# Nanobody mutations against a TerB family protein

Target, a TerB family tellurite resistance protein from Bacteroidales: MDALVKSQFLCLYCMVLADGIIDALEMEKLYKIGTEQYGLTQAEITSAVRDAGTSFIFPESLPDKIRLLMNLAEIALADNDIDPTEKALMRKYIIKMGFLESNADGISDFIFSAVQNHLTLEQVLNSISNN

Starting nanobody, numbered sequentially along the chain: EVQLVESGGGLVQAGGSLRLSCAASGSISDPLLVGWYRQAPGKQRVVVASIRFNGIIAYSNSVKGRFTISRDNAKNTVYLQMNSLKPEDTAVYYCWLFYDVSSNYWGQGTQVTVSS

Predicted complex (target, then binder):
Amino acid sequence: MDALVKSQFLCLYCMVLADGIIDALEMEKLYKIGTEQYGLTQAEITSAVRDAGTSFIFPESLPDKIRLLMNLAEIALADNDIDPTEKALMRKYIIKMGFLESNADGISDFIFSAVQNHLTLEQVLNSISNN
Amino acid sequence: EVQLVESGGGLVQAGGSLRLSCAASGSISDPLLVGWYRQAPGKQRVVVASIRFNGIIAYSNSVKGRFTISRDNAKNTVYLQMNSLKPEDTAVYYCWLFYDVSSNYWGQGTQVTVSS
Repeated sequence: MDALVKSQFLCLYCMVLADGIIDALEMEKLYKIGTEQYGLTQAEITSAVRDAGTSFIFPESLPDKIRLLMNLAEIALADNDIDPTEKALMRKYIIKMGFLESNADGISDFIFSAVQNHLTLEQVLNSISNN
Repeated sequence: EVQLVESGGGLVQAGGSLRLSCAASGSISDPLLVGWYRQAPGKQRVVVASIRFNGIIAYSNSVKGRFTISRDNAKNTVYLQMNSLKPEDTAVYYCWLFYDVSSNYWGQGTQVTVSS
């Protein structure tokens, strides 16, 4: 498994763990994203979860950053409720990705809204480019 | 495949205790996650307590300090000790055994009713 792919996937798993308790719907979404967006097998996902050590490598490109943030939001919204711990973790990741801290809450709110309204990555990227 | 059967539910007055059991039809060998969920009338099924493969136990905020999850690998059984029960704990309780997205199993549920 590519180290960048593993690191991004483990960021998603940390969102599953954010409130300390694992929800079945969050696990279902984690596996779906891992297989569909990261090309991982179910065995690779299960192994990564069991072997979760935590040196994170974040994407460099804006599209890849936005994709990761949208996937994080999708996991957090799996039970239709955003836990304060999940929101705090989202903010932390936005800052770690190199966005300005002063923009972090606005970026977070925008990403959660985009996922709630079922926007695609391309729709979100087009919105950012025009605004 | 694995079948899960919950037992130990029933009617209890507020402040009382119940112990739920979830018996597996075969060996519970190294699941990624074992947990208890509950579904109150008209509501979504929500997680109550879980044990991860590495032994880490977690509880929802609504049950912390009152409920205790445990497992007995020799008996292939998972337990939920429920103390200081409240009317809002009234629900059907399900156990869940998770190996991966294609190999995860739910019990049929056991009713817990807490009268005020």

All structures and binding outcomes are predictions from modelled interfaces, not measurements.

(1) The CDR3 mutant F98->Y, D100->W, V101->Y is predicted to bind worse than the starting nanobody, which remains the working design. All three original residues pack against target Y31, and V101 also meets target Q42. Three larger aromatics may crowd this helical surface, but the mutant yields no reliable pose to confirm it.

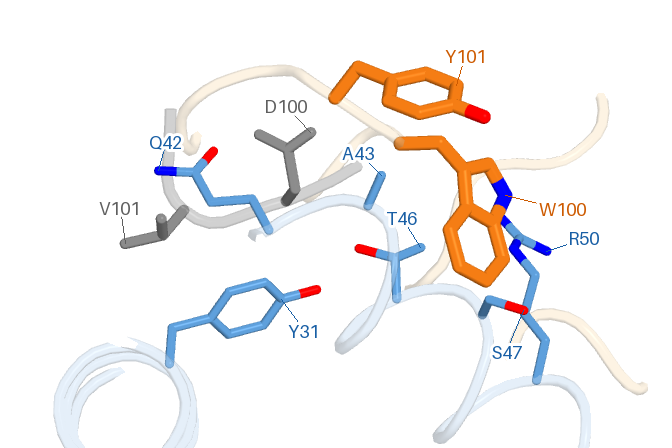
V101->Y and D100->W overlaid on the working design's pose near target Y31, Q42 and T46, with old side chains gray, new ones orange and target residues blue. Dashes in these pictures mark polar contacts in a single prediction; a bond that most other predictions lack is treated as absent in the text.

(2) Given L32->M in CDR1 with F98->Q and V101->Y in CDR3, predicted binding drops. The original side chains make hydrophobic contacts: L32 with target V49 and R50, F98 with target M27 and Y31, and V101 with target Y31 and Q42. The mutant's placement is uncertain, and no single mutation can be blamed.

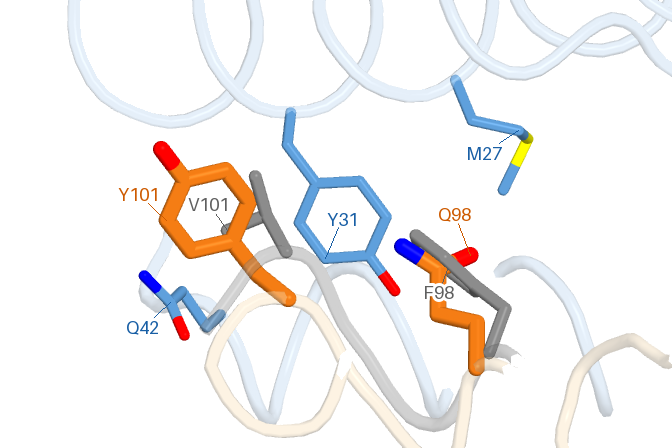
V101->Y and F98->Q overlaid on the working design's pose near target M27, Y31 and Q42.

(3) For L32->R alone, the computed call is worse. No dependable pose emerges, but arginine would put a positive charge against nonpolar target V49 and the like charge of target R50, a plausible mismatch.

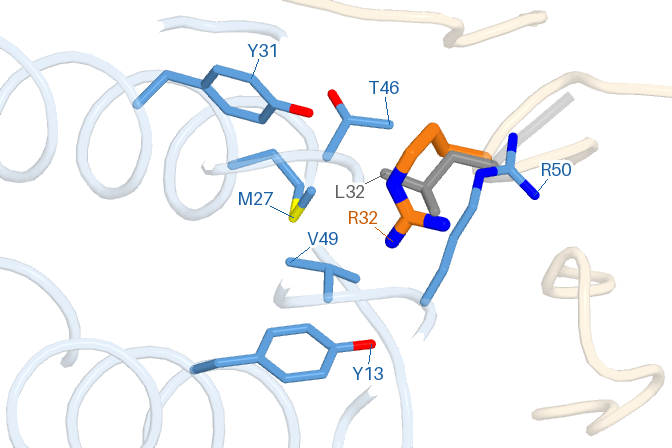
L32->R overlaid on the working design's pose near target Y13, V49 and R50.

(4) With D30->H in CDR1 and A58->G in CDR2, the model looks like neither a better nor a worse binder. H30 keeps the backbone hydrogen bond to target R50 but loses the salt bridge. G58 only grazes target G20 and I21, where alanine rested on I21, and binder F53 loses target V49. The working design is unchanged.

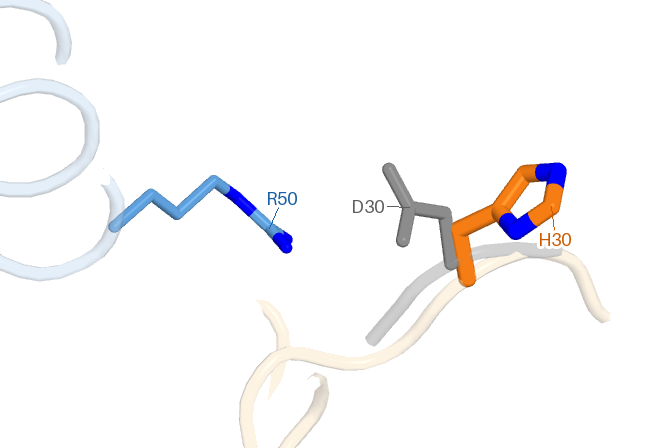
D30->H beside target R50.

(5) Expected binding stays level under the CDR2 mutations R52->N and I57->P, and neither is kept. R52 lies against target L17 and I22, whereas the shorter asparagine just reaches L17. Binder L33 gains contact with target M27, perhaps compensating. Position 57 makes no consistent contact with either side chain.

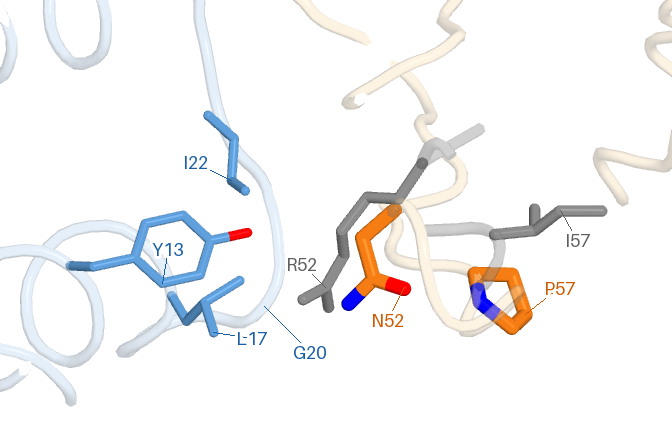
R52->N and I57->P with target Y13, L17, G20 and I22.

(6) D30->S draws a prediction of about no difference and is not adopted. As with histidine, the backbone bond to target R50 survives while the salt bridge and the contact of binder F53 with target V49 disappear. The charge at position 30 therefore seems dispensable.

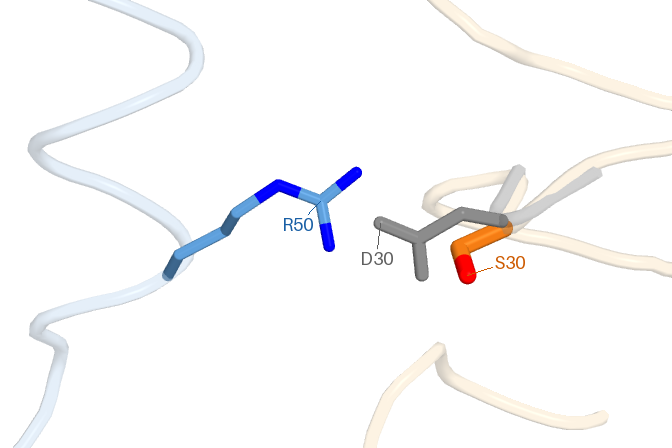
D30->S beside target R50.

(7) The CDR2 mutant S50->A is modelled as a worse binder than the working design. Binder S50 only brushes target I21 and I22, and the mutant has no trustworthy pose. The contacts do not explain why removing this hydroxyl matters.

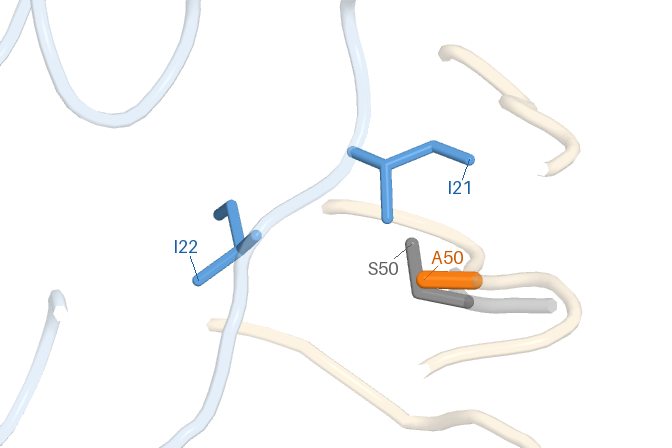
S50->A near target I21 and I22.

(8) With L33->V in CDR1, A58->G in CDR2 and V101->P in CDR3, predicted binding rises, and this becomes the working design. V33 still meets target I22, P101 still covers target Y31 and Q42, and G58 lightly touches target G20 and I21. Binder S50 gains a hydrogen bond to the backbone of target I22, and binder W96 now packs against that residue. Smaller side chains may let the target loop settle closer, and proline may stiffen CDR3, but their contributions are not separated.

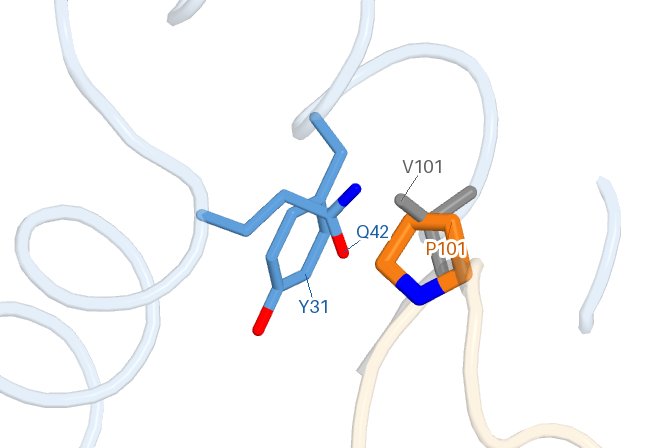
V101->P against target Y31 and Q42.

(9) For P31->A in CDR1 with the reversions G58->A and P101->V, the predicted call is worse. Binder position 31 remains marginal to target R50. A58 rests on target G20 and I21, and V101 adds target E28. However, binder S50 loses its bond to target I22, D30 its salt bridge and F53 its contact with target V49. More packing at the mutated sites may come at the expense of the overall fit.

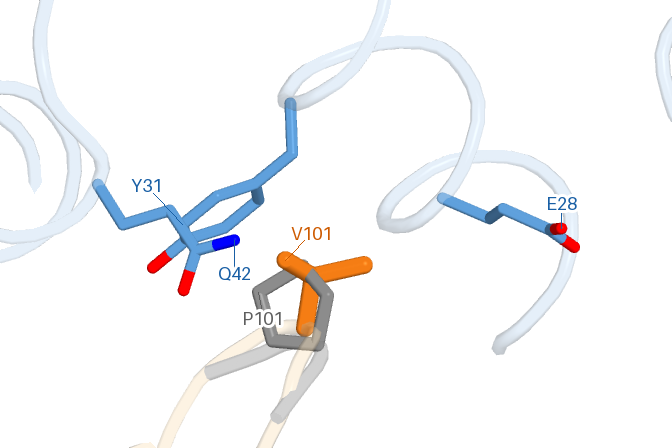
P101->V with target E28, Y31 and Q42.

(10) The L32->Y mutant is computed to bind about as well as the working design and is not kept. Leucine contacts target T46, V49 and R50. Tyrosine trades T46 for target Y13 and M27 and hydrogen-bonds to Y13. Framework Y37 of the binder gains a bond to target D23, while binder F53 loses target V49. The site evidently accommodates a large uncharged ring without net benefit.

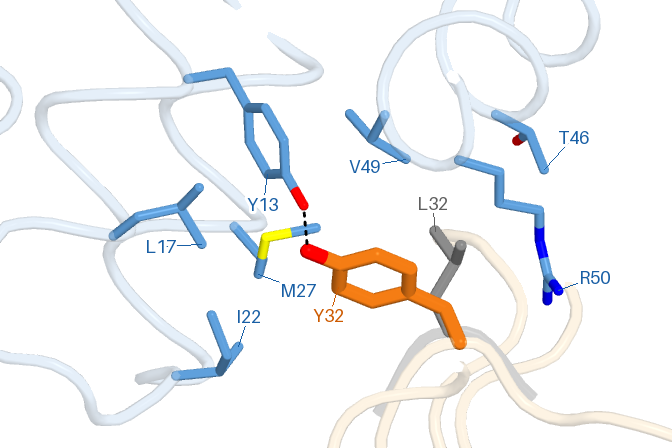
L32->Y among target Y13, M27, T46, V49 and R50.

(11) Given R52->M, G58->Y and P101->S, modelled binding falls. M52 keeps target I22 but loses L17, Y58 packs against target G20 and I21, and S101 retains target Y31 while hydrogen-bonding to Q42. Binder Y37 gains a backbone bond to target I22 and D100 reaches target Q42, but S50 and W96 lose target I22 and S102 loses its bond to target Q42. The new contacts appear to displace useful ones.

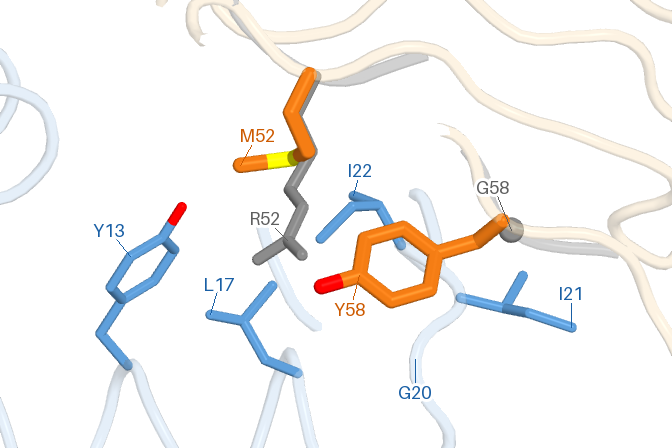
R52->M and G58->Y with target L17, G20, I21 and I22.

(12) For Y59->H in CDR2 with N104->Q in CDR3, the prediction is better, and both enter the working design. Position 59 only skims target I21 before and after. Glutamine, one methylene longer than asparagine, turns a glancing contact with target E28 into a hydrogen bond. Binder Y37 also bonds to target D23, and D100 reaches target Q42. The E28 bond is a plausible cause, though neither mutation is tested alone.

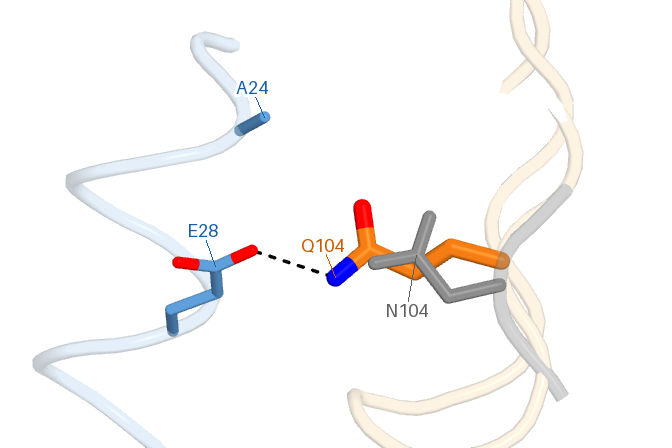
N104->Q near target A24 and E28.

(13) F98->L looks like a weaker binder in the model. Phenylalanine spans target M27 and Y31, while leucine holds only M27. This single mutation suggests that the ring's reach to Y31 matters.

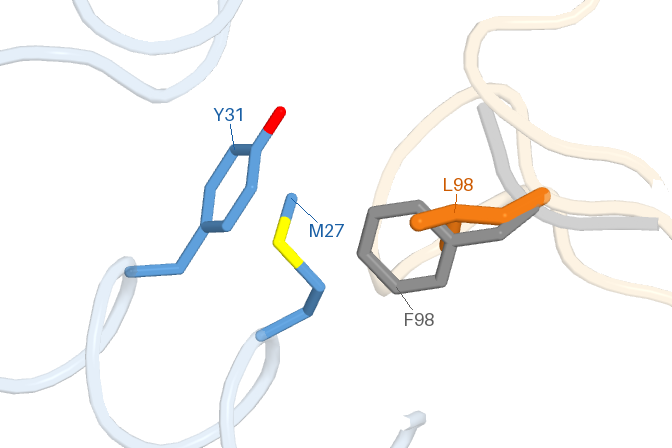
F98->L beside target M27 and Y31.

(14) Under P31->A, P101->V and Q104->D, expected binding declines. A31 stays peripheral, and V101 again adds target E28. D104 loses the hydrogen bond to target E28, whose negative charge probably repels it. Binder D30 also loses its salt bridge, and D100 its contact with target Q42.

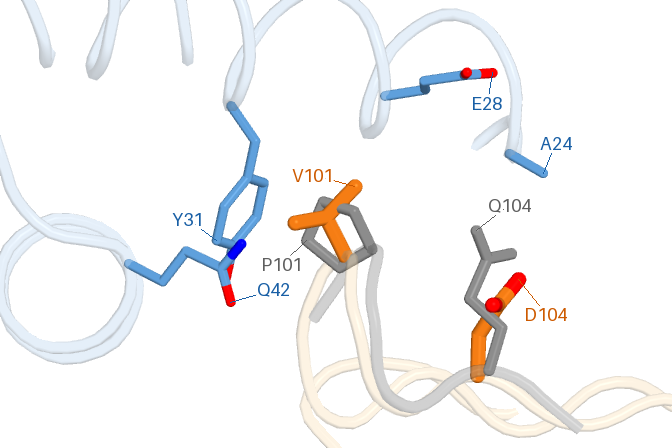
P101->V and Q104->D with target E28, Y31 and Q42.

(15) For R52->D, the computed call is far better, and the mutation joins the working design. Arginine's packing on target L17 and I22 gives way to a hydrogen bond from target Y13 to the aspartate. Binder V33, F53 and I56 gain contacts with target M27, Y13 and L17 respectively, while Y37 loses its bond to target D23. Removing the long side chain probably lets these neighbors close in. Shortness alone seems insufficient, since asparagine in mutant 5, on an earlier background, gives neither the Y13 bond nor a predicted gain.

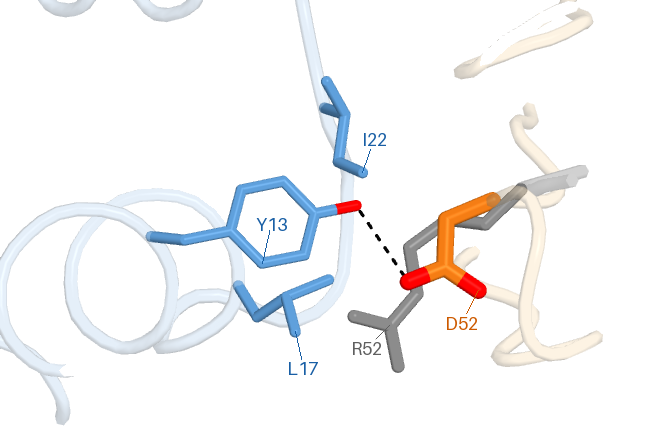
R52->D with target Y13, L17 and I22.

(16) The mutant P31->A, D52->T, P101->A is predicted to bind worse than the working design. T52 only grazes target Y13, L17 and I22, without the hydrogen bond, and binder F53 also loses target Y13. A101 keeps target Y31 and meets Q42 through a backbone bond, while A31 has no stable contact. The result fits a role for the Y13 bond but does not isolate it.

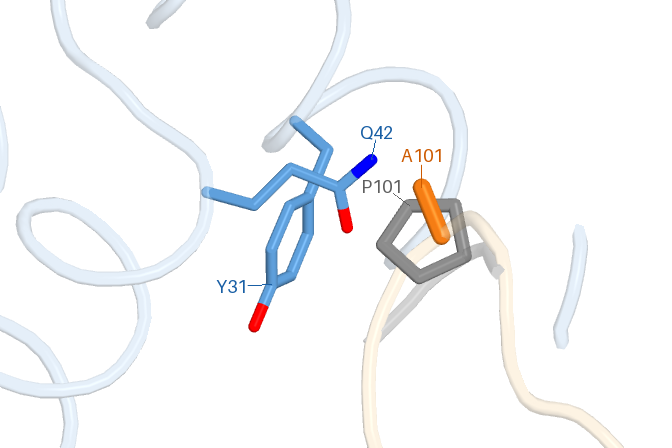
P101->A beside target Y31 and Q42.

(17) With D100->I and S102->Y in CDR3, predicted binding drops sharply. I100 keeps target Y31 but exchanges Q42 for T46, and Y102 packs against target Q42 where serine hydrogen-bonded to it. Bulky side chains appear to be poor substitutes for small polar ones around this amide.

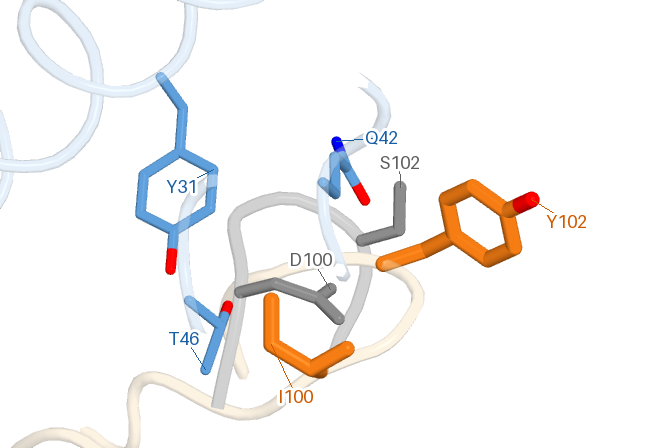
D100->I and S102->Y with target Y31, Q42 and T46.

The best design overall is mutant 15, which carries L33->V, R52->D, A58->G, Y59->H, V101->P and N104->Q. It has a confidently modelled interface and is predicted to bind far better than the starting nanobody.

Final nanobody: EVQLVESGGGLVQAGGSLRLSCAASGSISDPLVVGWYRQAPGKQRVVVASIDFNGIIGHSNSVKGRFTISRDNAKNTVYLQMNSLKPEDTAVYYCWLFYDPSSQYWGQGTQVTVSS

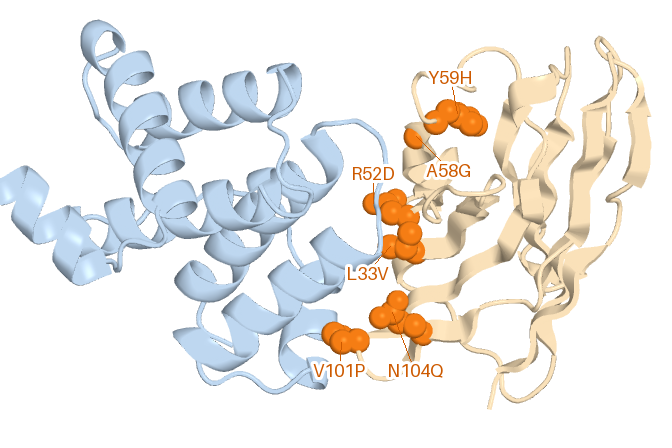
The final complex, with the target pale blue, the binder pale orange and side chains that differ from the start as orange spheres.

The predictions favor a close fit around the target loop from G20 to D23. Binder S50 hydrogen-bonds to the backbone of target I22, G58 pairs with the backbone of target G20, and V33, V47 and W96 supply nonpolar packing. Binder Y37 bonds to the backbone of neighboring target A24. The clearest single preference is aspartate at binder position 52, bonding to target Y13, with F53 and I56 covering target Y13 and L17.

On the target's helices, the models favor binder F98 across M27 and Y31, P101 against Y31 and Q42, the small polar D100 and S102 at Q42, and Q104 reaching E28. Near target R50, binder position 32 takes leucine or tyrosine, while position 30 bonds through its backbone and tolerates other side chains.

Predicted binding argues against arginine at binder position 32, alanine at 50 and leucine at 98. With less certainty, because these mutations come in groups, it also disfavors alanine at 31, tyrosine at 58, an acid at 104 and added bulk at 100 to 102.